Side-chain substitutions in a minibinder against RhiA

The target is the bacterial protein RhiA.

Target sequence: MTQYQLTVMNNSSEPWDIFMFQKNPAGQLTNPHLRSLAWFRKYTAPNSVATFTWSLDYSFSWSQTGALIPGVVYSAGQTFPADPFKSGYATAGQAGSWTNFIYHADNDYYEFVKGPGGVPAHASGTLYINVDKSVPNQLAAVGIGMSGAPAFALPALTNILHEFTPQPVYYVAAGTQMKQGQVLIEEVSNAAELDYDGVASLTATFGRDHTWSVGHN

Starting binder sequence: MVKTYRQFKSEEDHGVTADDVREFLDELGYSEYVEIEVNEDGNIFVYISAELFDEIVEALDEFDERV

Here is the predicted structure of the unmutated complex.
Amino acid sequence: MTQYQLTVMNNSSEPWDIFMFQKNPAGQLTNPHLRSLAWFRKYTAPNSVATFTWSLDYSFSWSQTGALIPGVVYSAGQTFPADPFKSGYATAGQAGSWTNFIYHADNDYYEFVKGPGGVPAHASGTLYINVDKSVPNQLAAVGIGMSGAPAFALPALTNILHEFTPQPVYYVAAGTQMKQGQVLIEEVSNAAELDYDGVASLTATFGRDHTWSVGHN
Amino acid sequence: MVKTYRQFKSEEDHGVTADDVREFLDELGYSEYVEIEVNEDGNIFVYISAELFDEIVEALDEFDERV
């Protein structure tokens, strides 16, 4: 499995929370409640380096977020391996393309389980999260992650099926008081798009003028 | 890309047809903002576009509360 790397130099005069996030490709209209999360985060002093490493090992997760609004921290309750090319349910020990999110009122808890399957059409390269009718509306969130960290979240709406076709667009940003898993606003300040087409490693420098310069190693 | 579907499952929503859902959404003027599919198990999936998303979800919740 290809391993990707970002090396970030903080060449500004301030410490920053250097964080990565993902978005869907520009110009695609999707679920309006899809949220990007602060996927990885490292506090980085002036004139120091942060290194991020990942691979395309997807995961399903859920979090008891309440309303899924900017600033809320998505903290996974379960994380199961996901594989958009492996038909079947994800378990804690075996990747799959499907999961079923349920709520147990008796002891007030959520979990992923096997359940009645069914998709509109069979599609290779796609992940599915079914939000069961048992799930209270919008008290939790579900998400897709990569390298064990959640990257995207959606509010868990009762009796809803989500279909994710992974097409990540990667970004790096410099922020303050950022936490891993934090729900991001739509337009993140001090951010740069990263293009891994044809490469597995990039270097990004955050300069004194608070702009990014992205290049190859 | 994310696609989101409201679903009506044949095992749980007996008597609901794709035509019933389509007629309901047509009456509300939402037909151009959805796509309705039925899979080989007889389950109904209503794809909801980003436009009017919340309104259509709410309408389908009201439809689902029927006997």

All structures and effects on binding described here were computed, and none has been tested experimentally.

Trial 1 made K3N and Y5L in the binder's first strand, for a large predicted loss. K3 and Y5 had made backbone hydrogen bonds to target E163 and L161, and the tyrosine had also lain against target P120. Afterward, N3 and L5 engaged only E163, and the binder shifted. Weakened strand pairing probably contributed, and the starting design remained the incumbent.

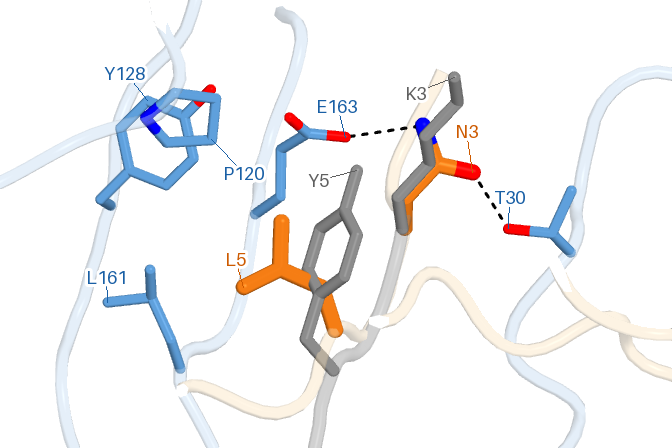
Y5L and K3N near target P120, L161 and E163, with old side chains gray, new ones orange and target residues blue. Each close-up shows one of several predicted models, with close polar atoms joined by dashes; some don't hold up in repeat predictions, and the text doesn't count them.

Trial 2, M1I with Y5N, left the binder far less likely to bind, by the model. M1 had paired its backbone with target T165, but the variant had no reliable placement. Asparagine lacks the broad ring that had covered target P120 and L161, which may be part of the reason.

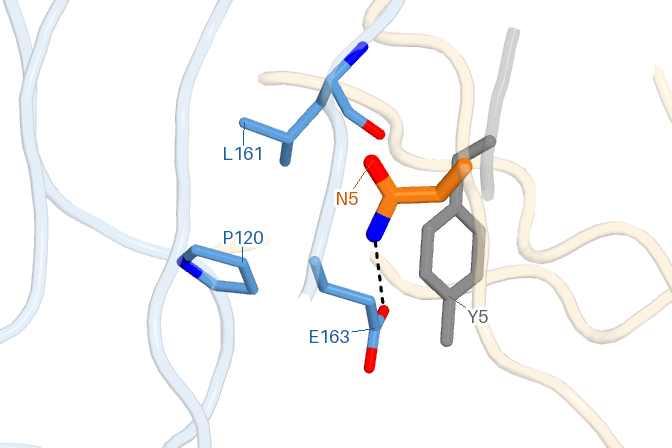
Y5N beside target P120, L161 and E163.

Trial 3 introduced E37L and N39S, and predicted affinity was essentially unchanged. Leucine rested on target P120, which the glutamate had only grazed, while serine lost N39's hydrogen bond to the backbone of target V119. The effects may have been small or may have offset each other. The incumbent stayed.

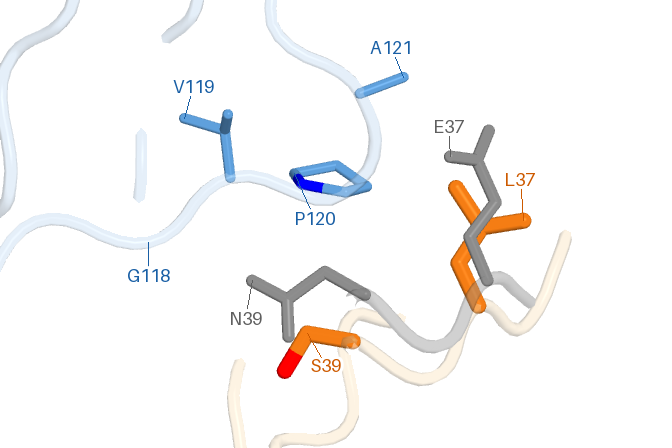
E37L and N39S along target G118 to A121.

With V2I and R6N in trial 4, predicted affinity fell sharply. V2 had nestled against target L34 and F164, and R6 had lain along target N159 and I160. No dependable complex emerged, so crowding at position 2 and lost reach at position 6 are only possible explanations.

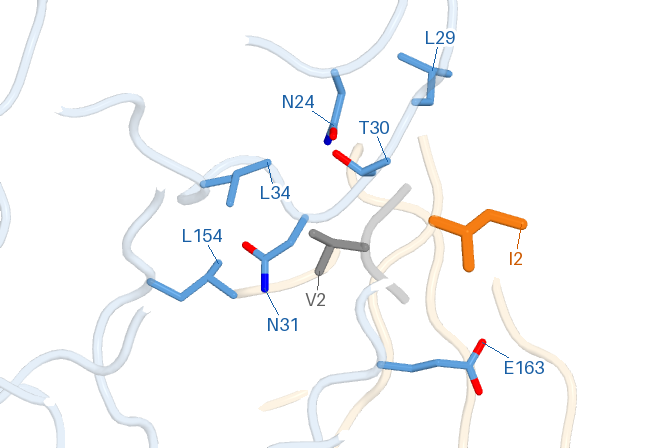
V2I, overlaid on the earlier pose, near target N31, L34 and L154.

Trial 5 combined F45H and F53S and gave a large predicted loss. F45, in the binder's third strand, had covered target G118 to P120 and L161. F53, in its second helix, had met target N31 to H33 and L157. The model could not place the variant with confidence, plausibly because both patches had lost a nonpolar partner.

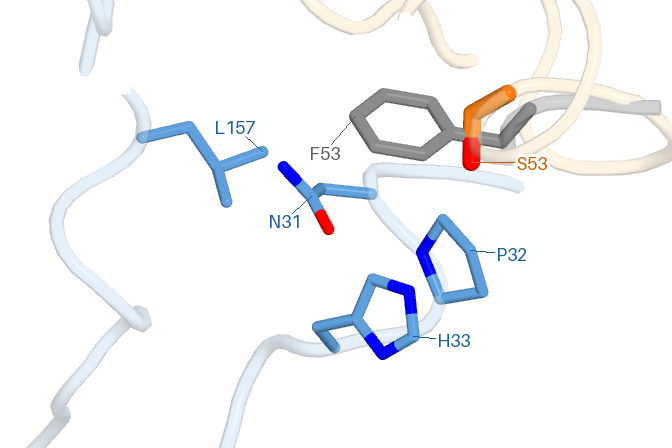
F53S, overlaid on the earlier pose, beside target N31, P32, H33 and L157.

In trial 6, V2R and F53A made binding much less likely, by the model, and no convincing pose was found. Arginine put a long, charged side chain where valine had met hydrophobic target L34 and F164, while alanine removed the ring beside target P32. Either could have been costly.

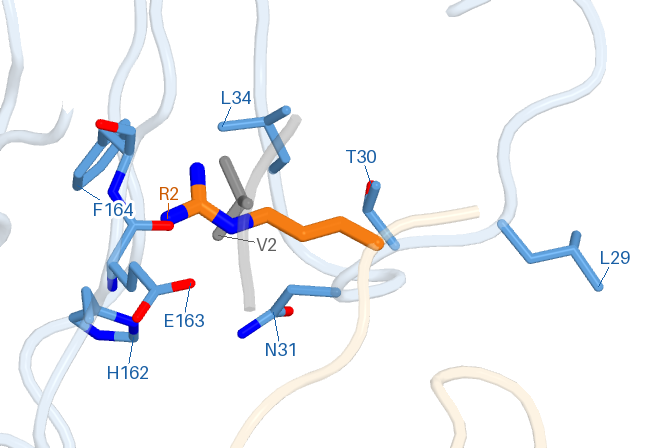
V2R, overlaid on the earlier pose, near target L34, H162 and F164.

Trial 7 changed binder loop residues with E40Q and A50Q, and predicted affinity dropped steeply. E40 had no consistent target contact, and A50 had only brushed target L29, T30 and P32. These sparse contacts do not explain why the variant lacked a reliable pose.

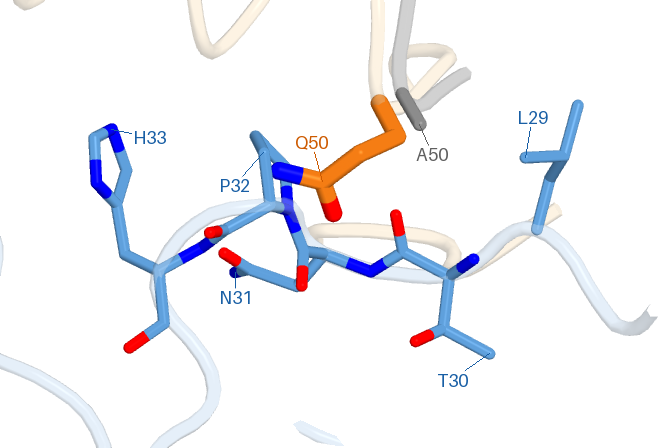
A50Q, overlaid on the earlier pose, beside target L29 to H33.

Trial 8, K3H with A50T, produced a large predicted loss. T50 settled against target P32, and H3 still touched target E163 but lacked K3's backbone bond to it. The binder shifted, gaining bonds to target G117 and A121 while M1 lost target T165 and V2 lost target L34 and F164. The new contacts apparently could not compensate for the loosened first strand.

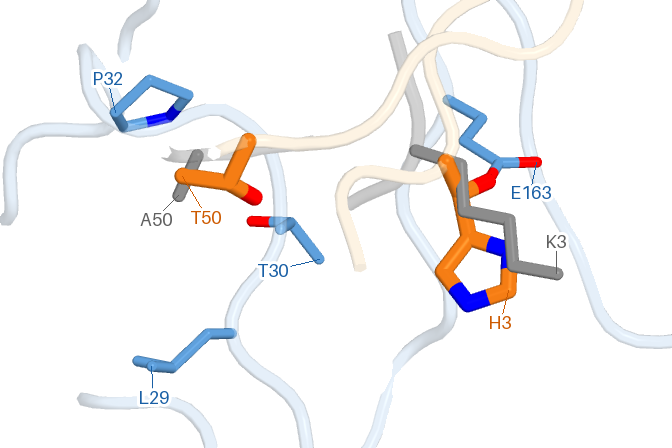
K3H and A50T with target E163, L29, T30 and P32.

For M1S and K9L in trial 9, predicted affinity was far lower. M1's backbone bond to target T165 and K9's faint contact with target N130 vanished as the binder adopted a different pose. Serine can make the same backbone bond, so the contacts alone leave this unexplained.

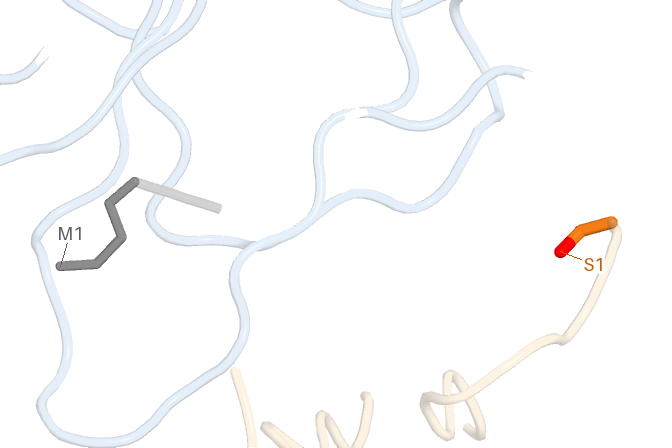
M1S, with the old binder overlaid on the new pose and no target residue close enough to draw.

Trial 10 paired Q7V with E12Y and gave a predicted gain. Q7 had hydrogen-bonded to target N130, whereas V7 formed a backbone bond with target N159 and leaned on target L161. Valine favors strand geometry, so it may have helped extend the pairing. Y12 lay against target K133 as the glutamate had, and binder M1 gained a bond to target Q28. Neither substitution was tested alone, and both entered the new incumbent.

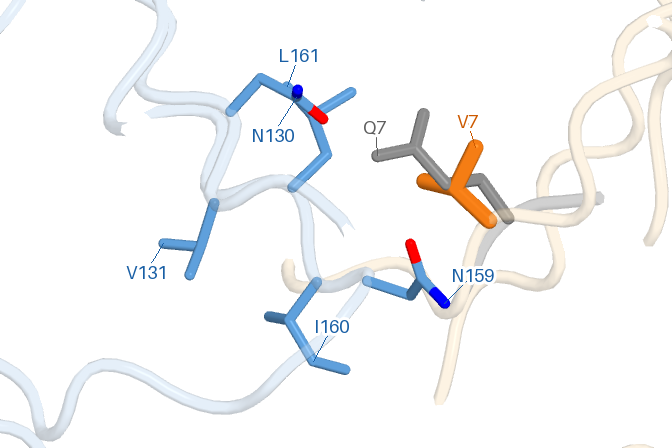
Q7V near target N130, N159 and L161.

Trial 11, R6P with N43H, was far less likely to bind than the incumbent, by the model. N43 had made no steady target contact, while R6 had rested on target N159 and I160. Proline lacks a backbone NH and fits poorly within strands, a plausible reason why no trustworthy pose emerged.

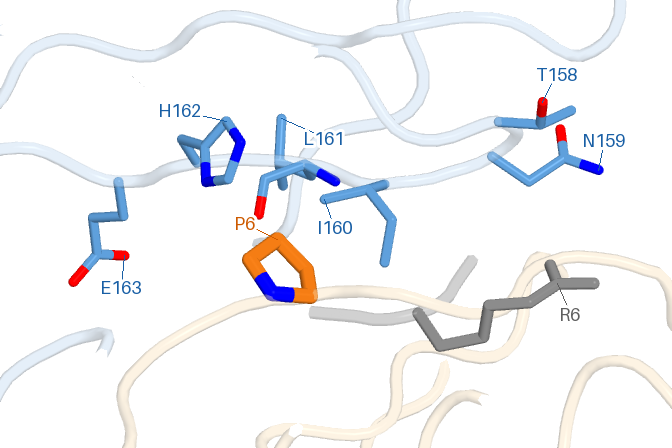
R6P, overlaid on the earlier pose, along target T158 to E163.

With D13Y and F53I in trial 12, predicted affinity increased. D13, in a binder loop, had no stable target contact, but Y13 lay against target K133 and hydrogen-bonded to target N159. Neighboring Y12 also picked up a bond to target D132. Tyrosine offers a ring for lysine's aliphatic stem and a hydroxyl for polar partners, which may explain the gain. I53 kept contact with target N31 but gave up P32 and H33, so that ring was dispensable here. This variant became the incumbent.

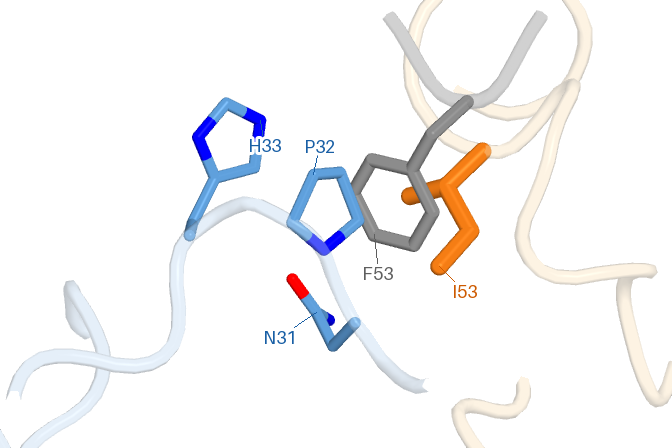
F53I beside target N31, P32 and H33.

Trial 13 tried T4Q and I53Y, for a large predicted loss. T4 had hydrogen-bonded to target N31 and H162, and I53 had touched N31. The variant could not be placed reliably. Since phenylalanine had fitted at 53 earlier, suspicion leans toward replacing the short threonine, though tyrosine's added hydroxyl could also matter.

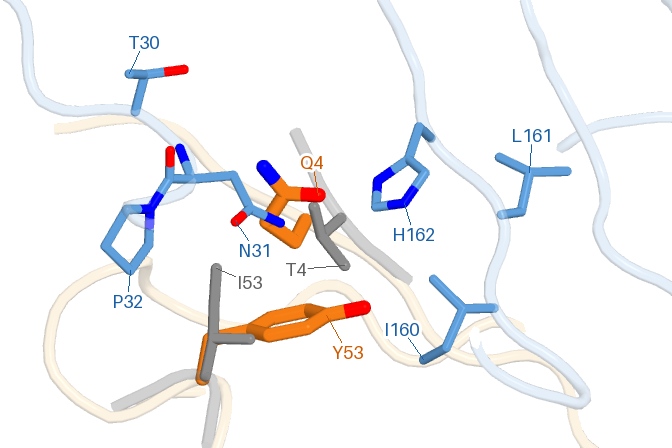
T4Q and I53Y, overlaid on the earlier pose, near target N31, P32 and H162.

After K9P and E35K in trial 14, predicted affinity stayed about level. P9 rested on target G117, where K9 had only skimmed target N100, P116 and N130. Position 35 made no steady target contact with either charge. Other contacts came and went, and the incumbent was retained.

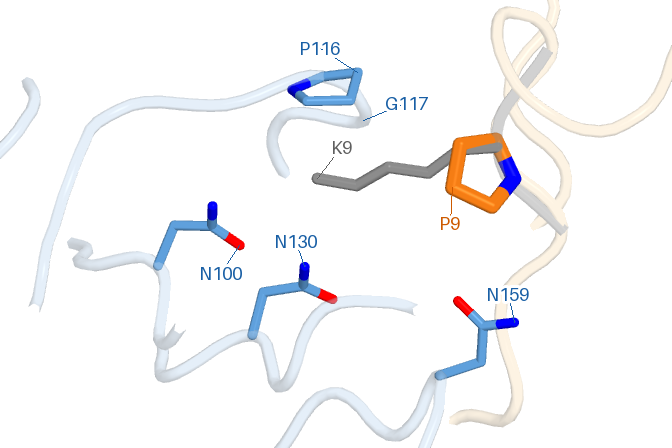
K9P near target N100, P116, G117 and N130.

Trial 15 combined Y5L with E37D, and predicted affinity decreased. L5 preserved the backbone bond and packing with target L161 but lost tyrosine's contact with target P120 and hydrogen bond to target E163. The shorter D37 no longer reached P120 or the backbone of target A121. Binder V2 and T4 also let go of target H162. Reduced coverage around P120 may have contributed, and the incumbent stood.

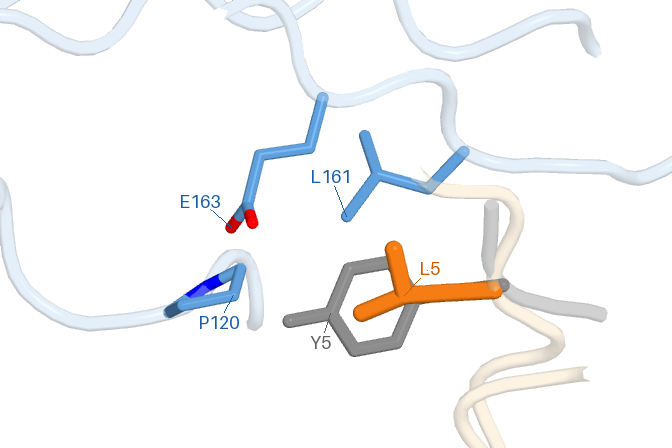
Y5L beside target P120, L161 and E163.

In trial 16, N39H and F45Y brought a large predicted loss. H39 lost the bond to target V119's backbone, and Y45 left target V119 and P120, merely grazing target L161. Binder Y5 came off P120 too. Serine at 39 had been tolerated alongside E37L without that bond, so the trouble may have been histidine's bulk or the new hydroxyl at 45.

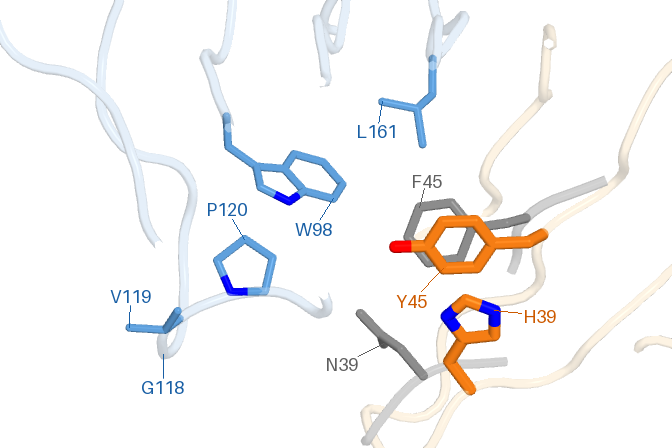
F45Y and N39H near target V119, P120 and L161.

Trial 17, V2I with K3Y, left predicted affinity far lower. In the incumbent, V2 sat among target N31, L34, L154, H162 and F164, but I2 touched only target T30. Y3 lost the backbone bond to target E163, and binder M1 lost its bonds to target N24 and Q28. Both trials containing V2I fared poorly, which suggests a tight site without proving it.

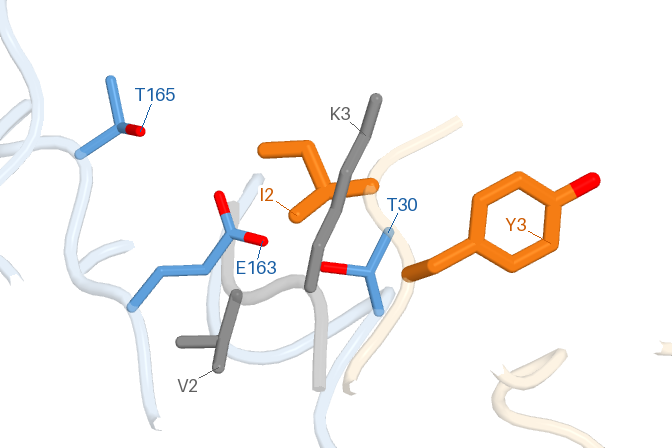
V2I and K3Y with target T30, E163 and T165, the old binder overlaid on the new pose.

The best design came from trial 12 and carried Q7V, E12Y, D13Y and F53I. Its modeled interface was confident, and its predicted affinity was far higher than the starting design's.

Final binder sequence: MVKTYRVFKSEYYHGVTADDVREFLDELGYSEYVEIEVNEDGNIFVYISAELIDEIVEALDEFDERV

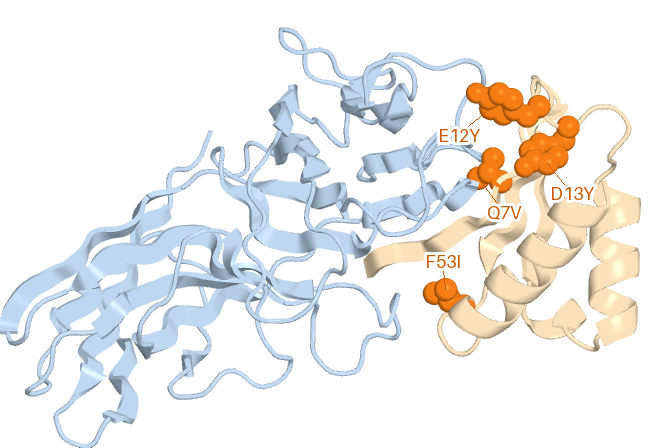
The final complex, with the target pale blue, the binder pale orange and side chains differing from the start as orange spheres.

The predictions favored a binder strand whose positions 1, 3, 5 and 7 paired through the backbone with target T165, E163, L161 and N159. Along it, they favored a compact valine at 2 against target L34 and F164, lysine at 3 beside target E163, threonine at 4 bonding to target N31 and H162, tyrosine at 5 over target P120 and L161, arginine at 6 along target I160, and valine at 7.

Beyond that strand, the model favored tyrosines at binder positions 12 and 13 near target D132, K133 and N159, phenylalanine at 45 against target V119 and P120, and a nonpolar residue at 53 beside target N31. Changes to avoid included bulkier residues at 2, 4 or 50, proline at 6, smaller side chains at 5, polar rings at 45, and serine or alanine at 53. Because every substitution came with a partner, these preferences remain inferences from paired changes.